# Design review: an antibody Fv against an alphaproteobacterial histidine kinase

The binder covers two helices of this histidine kinase and the loop that follows each. The surface combines aromatic side chains and prolines with several acidic residues and an arginine.

Target sequence, possibly a single domain of the kinase: MYVTVHIVEDDFGVSDALSILVEGMGHEAVVYPDAESFFEGEPPVSGDLVIVDLGLPGVSGAQVVRWLGEFRDPPKVIVISGQPGNRLREMLSGINPFAFLRKPLSEEELAPYL

Starting Fv: VH: EVQLVQSGAEVKKPGSSVKVSCKASGYYFSEAFMHWVRQAPGQGLEWIGEILVGFGYVKYNQKFKDRATLTVDKSTSTAYMELSSLRSEDTAVYYCARILFREPPRRLDVWGQGTLVTVSS VL: DIQMTQSPSSVSASVGDRVTITCKASQSIGNYLAWYQQKPGKSPKLLIYKGGNLASGVPSRFSDSGSGTDFTLTISSLQPEDFATYFCQQTSSSPFTFGGGTKVEIK

Co-folded model of the target and the binder:
Amino acid sequence: MYVTVHIVEDDFGVSDALSILVEGMGHEAVVYPDAESFFEGEPPVSGDLVIVDLGLPGVSGAQVVRWLGEFRDPPKVIVISGQPGNRLREMLSGINPFAFLRKPLSEEELAPYL
Amino acid sequence: EVQLVQSGAEVKKPGSSVKVSCKASGYYFSEAFMHWVRQAPGQGLEWIGEILVGFGYVKYNQKFKDRATLTVDKSTSTAYMELSSLRSEDTAVYYCARILFREPPRRLDVWGQGTLVTVSS
Amino acid sequence: DIQMTQSPSSVSASVGDRVTITCKASQSIGNYLAWYQQKPGKSPKLLIYKGGNLASGVPSRFSDSGSGTDFTLTISSLQPEDFATYFCQQTSSSPFTFGGGTKVEIK
Repeated sequence: MYVTVHIVEDDFGVSDALSILVEGMGHEAVVYPDAESFFEGEPPVSGDLVIVDLGLPGVSGAQVVRWLGEFRDPPKVIVISGQPGNRLREMLSGINPFAFLRKPLSEEELAPYL
Repeated sequence: EVQLVQSGAEVKKPGSSVKVSCKASGYYFSEAFMHWVRQAPGQGLEWIGEILVGFGYVKYNQKFKDRATLTVDKSTSTAYMELSSLRSEDTAVYYCARILFREPPRRLDVWGQGTLVTVSS
Repeated sequence: DIQMTQSPSSVSASVGDRVTITCKASQSIGNYLAWYQQKPGKSPKLLIYKGGNLASGVPSRFSDSGSGTDFTLTISSLQPEDFATYFCQQTSSSPFTFGGGTKVEIK
């Protein structure tokens, strides 16, 4: 069954690469350059995946992940980051993502979650 | 059952402010956009703004951005719309209405009963 | 801002008539349109949302058509409870603007 993968990522190179990976795996990709665009976009439905970059401009990705986790039936959220590991521990404090992956992503890293 | 219950009617003088409350009951308050819409007597509907309740993300119709303030008290499941520098043209029924973030497609499916605000000198 | 132009502003009709209301957007909104019914003294009620979906409890005599910029609400056989004012709203991008309304009155 194909799902939509919602990608919240401000870096076009990263979001374009992720879109290619996701679509190459037979799923639909929708890209949001910031959290505000995600709030206004088509929301994830049951079975959809959300990929959130922690390093978003303005509203932080960690805030988005925390908010999505407050839902009655939270979507599956994969957090991605290019940040060093020591900063990452602080950024992940208080959120419980479905998975965390470092940029750049490969098909092999993403495939188990789709 | 989701219900939106608004505060009672208010009579205000020009230049003052009004704060209308909208209390939600239900399990989905944090997932909701709360929208505010007004209707002047005998007129159509005018969108004021929205607030993403669980996040505090706010967007205003440009017409109101300098005078309207949307806020939320999560502990009481209550949204507020404050309109300042009131003029007689602000006389209207003010409605709250919600959209669940996760419930596509977007639609204002639950409305409050409305709050009449009368601005007269 | 996306402007919503609704016509006609009023229509006089009899029970059993077919009523058609149009709504035009100033730019493409895809199928992100909602229709509301409002009776005097009451809050609006959702009738139809994105892509012709009927809200819960709305009779099948209500339908819509269109995409992009031109939309139509149709009441196939008007009933006494359908005399009301109808509004469209674009739900594509904020500000989520409404049409000016169409009052459906007894002939």

All structures and binding effects here are model predictions, and experiments might show something different. The prefixes H: and L: mark the binder's heavy and light chains, and target residues have no prefix. Numbering is sequential along each chain. The parent sequence is the best design so far.

## 1. H:Y57T

H:Y57 in CDR-H2 rests against E36 and F39 and hydrogen-bonds to E40. Threonine is predicted to be severely damaging. The mutant has no reliable bound structure, perhaps because threonine is too short to cover F39. The parent sequence stays.

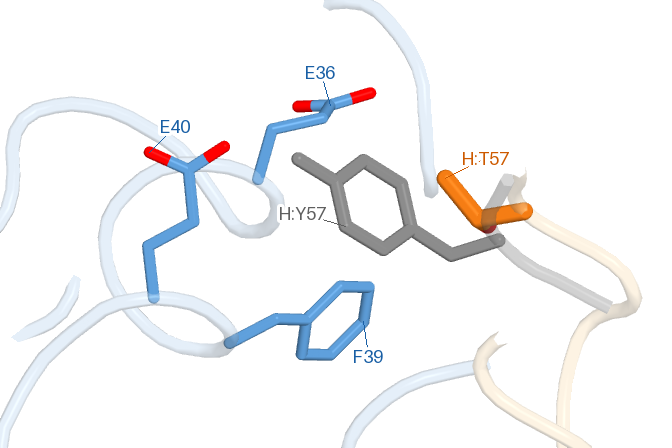
H:Y57T beside E36, F39 and E40, with the old side chain gray, the new one orange and target residues blue. Here and below, any dashes link polar atoms that lie close in one sampled model; the discussion ignores those that don't recur across predictions.

## 2. H:F55L + H:Y57L + H:R102L

In CDR-H2, H:F55 contacts F39, V59, Q63, V64 and W67, while H:Y57 meets E36, F39 and E40. H:R102 in CDR-H3 touches F71 and hydrogen-bonds to the backbone of P44 and D73. Predicted binding is about the same, and the mutant is not kept.

H:L55 touches F39 and W67, H:L57 touches F39 and V59, and H:L102 touches P44 and F71. H:F101 loses P43 and P44, and framework H:K74 loses its salt bridge to E70. New nonpolar contacts may offset these losses, but the individual effects cannot be separated.

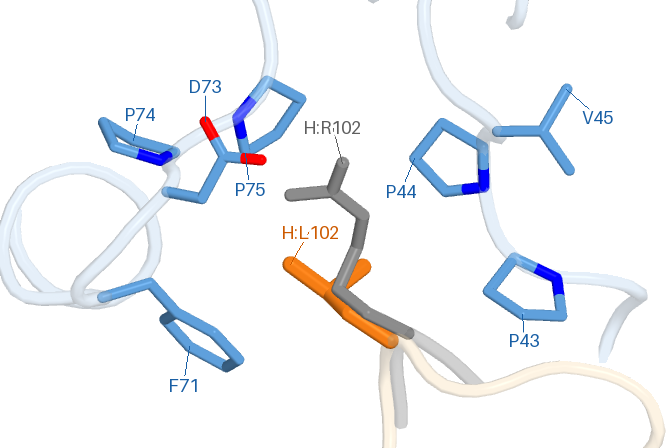
H:R102L with target residues including P44, F71 and D73.

## 3. H:E31L

H:E31 in CDR-H1 lies against F71 and hydrogen-bonds to the R72 backbone. With leucine, predicted binding is far weaker, so glutamate stays. No dependable pose emerges. Leucine's side chain cannot hydrogen-bond or complement the charge of R72, which may explain the loss.

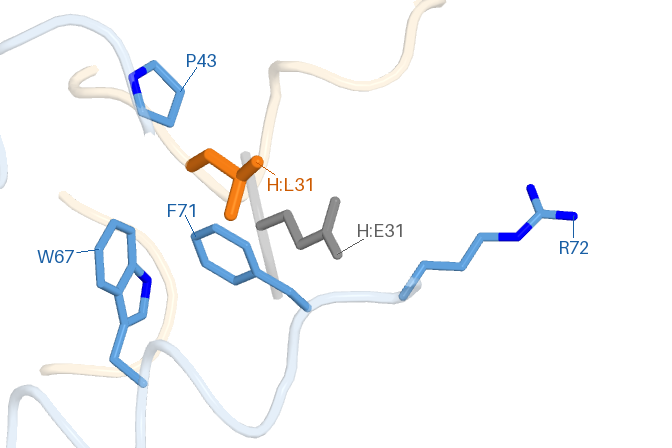
H:E31L near W67, F71 and R72.

## 4. H:S30T

H:S30 in CDR-H1 makes a backbone hydrogen bond to W67. The replacement is predicted to be advantageous and enters the parent sequence.

Threonine only grazes W67, but H:E31 gains a salt bridge to R72 and H:Y57 settles against E40, while the H:K74 bridge to E70 disappears. The benefit may be indirect, with the branched side chain adjusting how the loop sits.

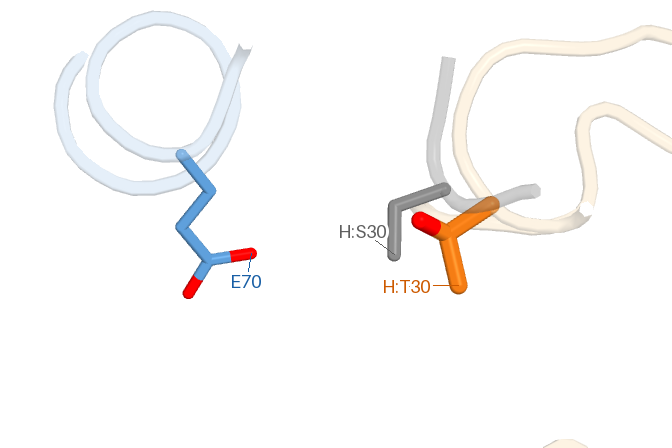
H:S30T beside E70.

## 5. H:G54D

H:G54 in CDR-H2 makes only slight contact with W67. Aspartate is predicted to be highly damaging and is dropped. The binder cannot be placed with confidence. There may be no room for a side chain, or nearby E70 may repel the charge.

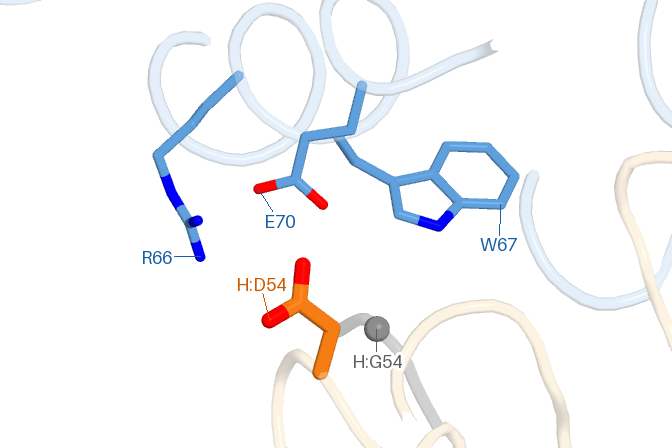
H:G54D with R66, W67 and E70.

## 6. H:R102D

The arginine at H:102 bonds to the backbone of P44 and D73 and leans on F71. Predicted binding is much weaker with aspartate, and the parent sequence stands. No trustworthy complex is obtained. A short acid probably covers F71 poorly and is unwelcome beside backbone carbonyls and D73.

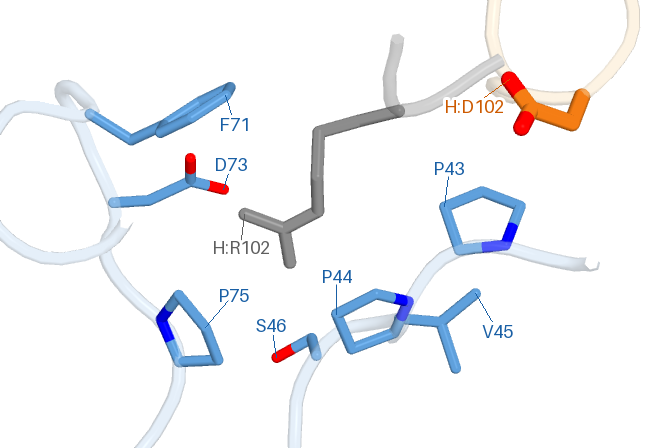
H:R102D laid onto the parent sequence's pose, near P44, F71 and D73.

## 7. H:F55M + H:R102L + L:Y32K

H:F55 spans F39, V59, Q63, V64 and W67, and H:R102 meets P44, F71 and D73. L:Y32 in CDR-L1 hydrogen-bonds to E42. Predicted binding is stronger, and all three replacements are carried forward.

H:M55 keeps the ring's partners except V64, H:L102 lies against P44 and F71, and L:K32 just reaches E42. H:F101 loses P44. Leucine plausibly suits the nonpolar patch and lysine the acidic loop, but no single replacement can be credited.

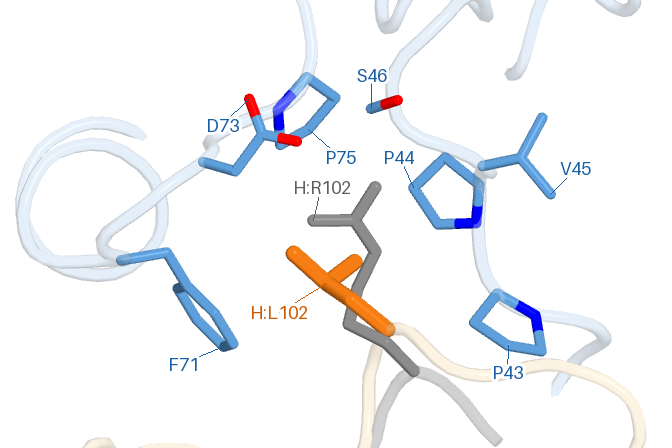
H:R102L among P43, P44, F71 and D73.

## 8. H:Y28T

H:Y28 in CDR-H1 lies along R72. Threonine is predicted to be tolerated, with no clear gain, and is not kept.

It scarcely reaches R72. The H:E31 salt bridge goes, as does the packing of H:M55 with V59 and H:R106 with E40, while H:T30 gains a backbone hydrogen bond to W67. The tyrosine ring appears dispensable.

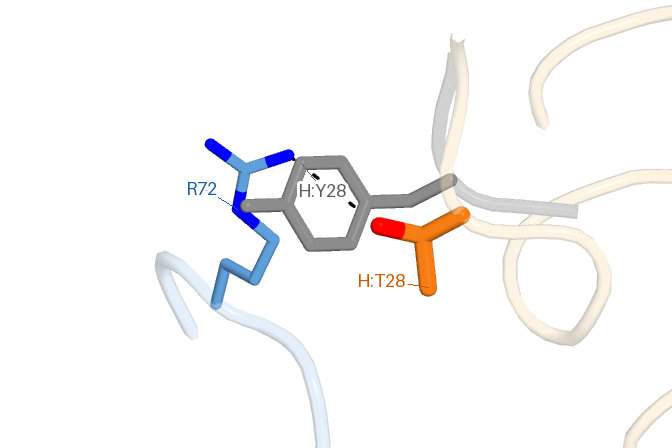
H:Y28T next to R72.

## 9. H:F33I

H:F33 in CDR-H1 sits against F39. Isoleucine gives weaker predicted binding, so phenylalanine remains.

H:I33 has no lasting target contact, and H:Y57 loses its hold on E40. Gains elsewhere, including a backbone hydrogen bond from L:S94 to E40, apparently cannot replace the contact between the aromatic rings.

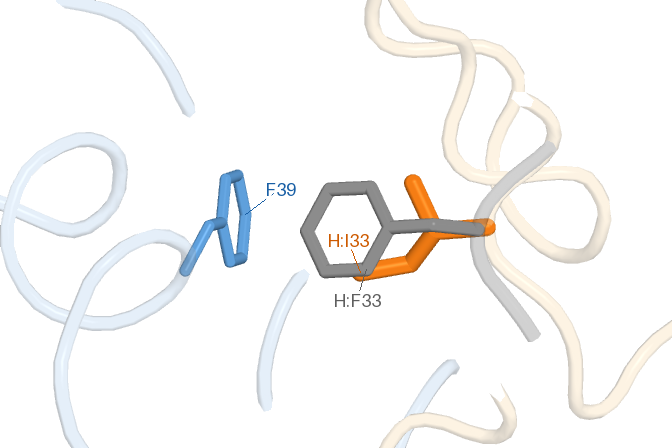
H:F33I beside F39.

## 10. H:L102V

H:L102 touches both P44 and F71. Shortening it is predicted to be severely damaging, and leucine stays.

Valine retains F71 alone. H:M55 also loses V59 and H:R106 no longer rests on E40, although H:T30 gains its backbone bond to W67. Reach seems to matter here: arginine and leucine both extend to P44, whereas valine is shorter.

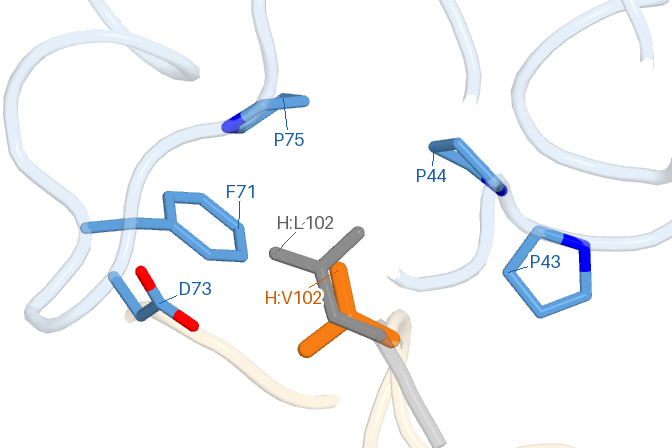
H:L102V with P43, P44 and F71.

## 11. H:P105G

H:P105 in CDR-H3 only brushes E42. Predicted binding is essentially unchanged, so the parent sequence is retained.

Glycine makes a backbone hydrogen bond to E42 and H:F101 regains P44, but H:P104 loses P43 and H:R106 loses its bond to G41. These changes may simply cancel.

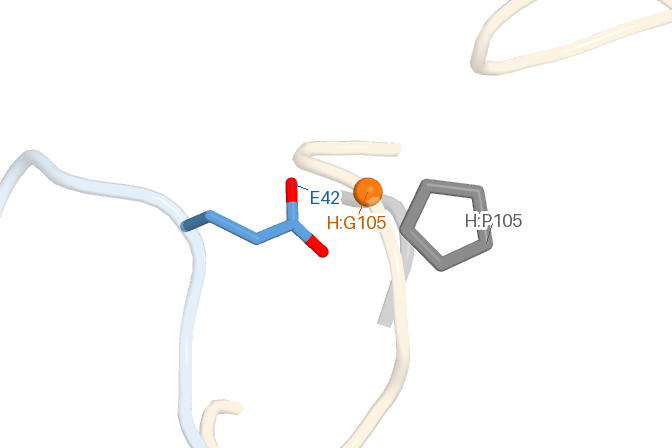
H:P105G near E42.

## 12. H:F33G

This replacement removes the H:F33 ring that meets F39. It is predicted to be damaging and is set aside.

Glycine makes no persistent contact. H:R106 trades its bond to G41 for one to E42, and L:S94 bonds to E40 as H:Y57 stops packing there. As with isoleucine, the likely cost is poorer coverage of F39.

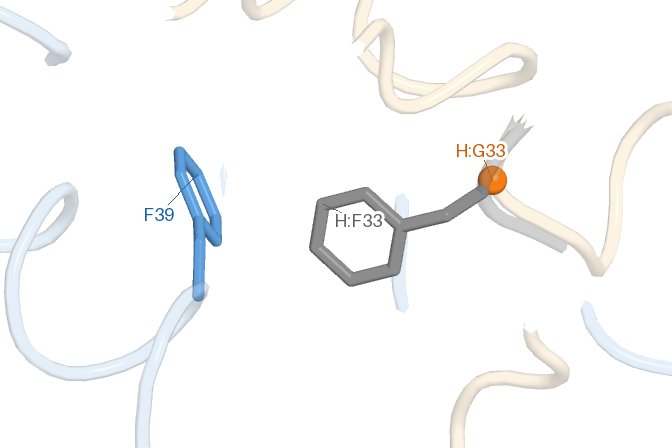
H:F33G next to F39.

## 13. H:M55V

H:M55 contacts F39, V59, Q63 and W67. Valine is predicted to be advantageous and joins the parent sequence.

It touches only F39 and W67. H:T30 gains its backbone bond to W67, while H:R106 stops resting on E40. The contacts alone do not explain the gain, though a compact, less flexible side chain may seat more easily against the two rings.

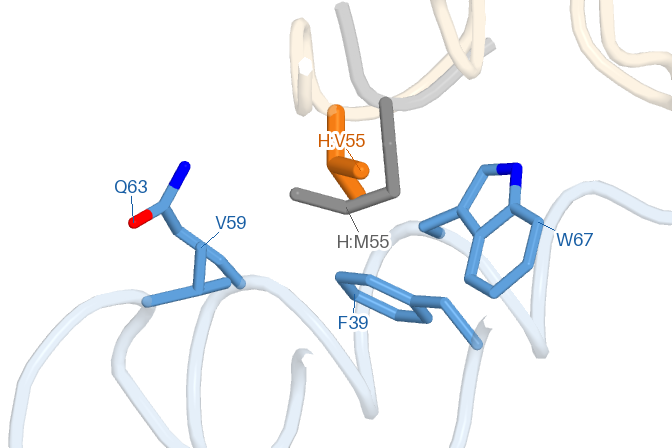
H:M55V with F39, V59, Q63 and W67.

## 14. H:L52I

H:L52 in CDR-H2 also lies against F39 and W67. Predicted binding is weaker with its isomer, which is not kept.

Isoleucine retains both partners, but H:Y57 loses E40 and H:R106 loses its bond to G41. New contacts include a salt bridge from H:K59 to E40. Branching closer to the backbone may push the neighbors into a poorer arrangement.

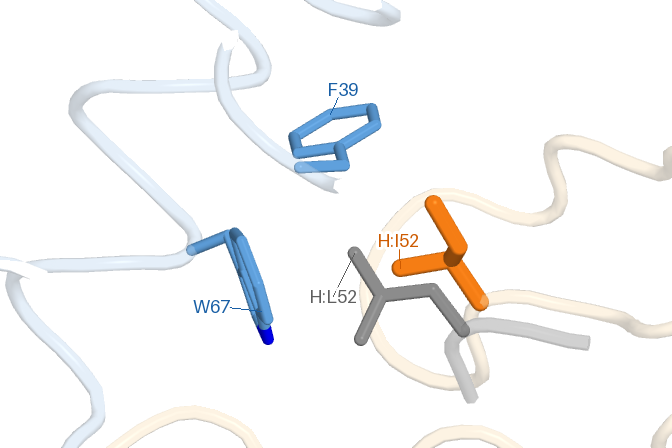
H:L52I beside F39 and W67.

## The resulting design

Mutant 13 is the best overall, with far stronger predicted binding than the start. It carries H:S30T + H:F55V + H:R102L + L:Y32K, and its interface is modelled with confidence.

Final sequence: VH: EVQLVQSGAEVKKPGSSVKVSCKASGYYFTEAFMHWVRQAPGQGLEWIGEILVGVGYVKYNQKFKDRATLTVDKSTSTAYMELSSLRSEDTAVYYCARILFLEPPRRLDVWGQGTLVTVSS VL: DIQMTQSPSSVSASVGDRVTITCKASQSIGNKLAWYQQKPGKSPKLLIYKGGNLASGVPSRFSDSGSGTDFTLTISSLQPEDFATYFCQQTSSSPFTFGGGTKVEIK

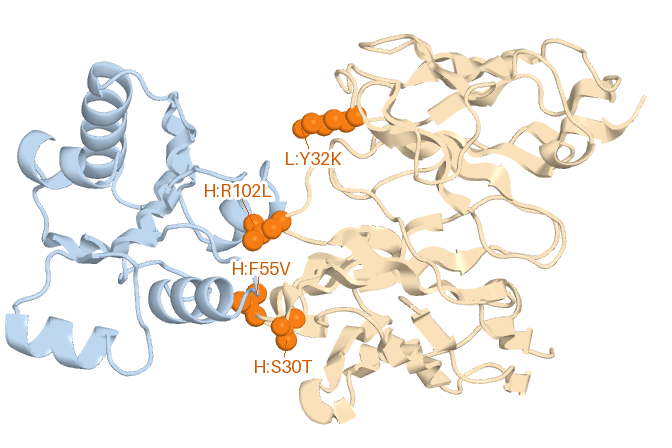
The whole final complex, with the target pale blue, the binder pale orange and side chains that differ from the start as orange spheres.

## What this target wants

The predictions favor nonpolar coverage of F39, W67 and F71. That means an aromatic ring at H:33, leucine at H:52, compact valine at H:55 and a sizeable side chain such as tyrosine at H:57. H:F101 touches all three target rings, although it is never varied. H:102 needs enough reach to meet both P44 and F71, which leucine provides.

Around this core, the predictions favor threonine at H:30 and complementary charges. In the final model, H:E31 pairs with R72, L:K32 and L:K50 both pair with E42, and H:R106 bonds to the backbone of F39 and G41. Of these charged residues, only H:E31 is tested alone. H:28 and H:105 each tolerate the replacement tried.

The predictions argue against aspartate at H:54 or H:102, leucine at H:31 and removing the ring at H:33. Side chains branched near the backbone suit H:30 and H:55, but those tried at H:52, H:57 and H:102 are predicted to be damaging.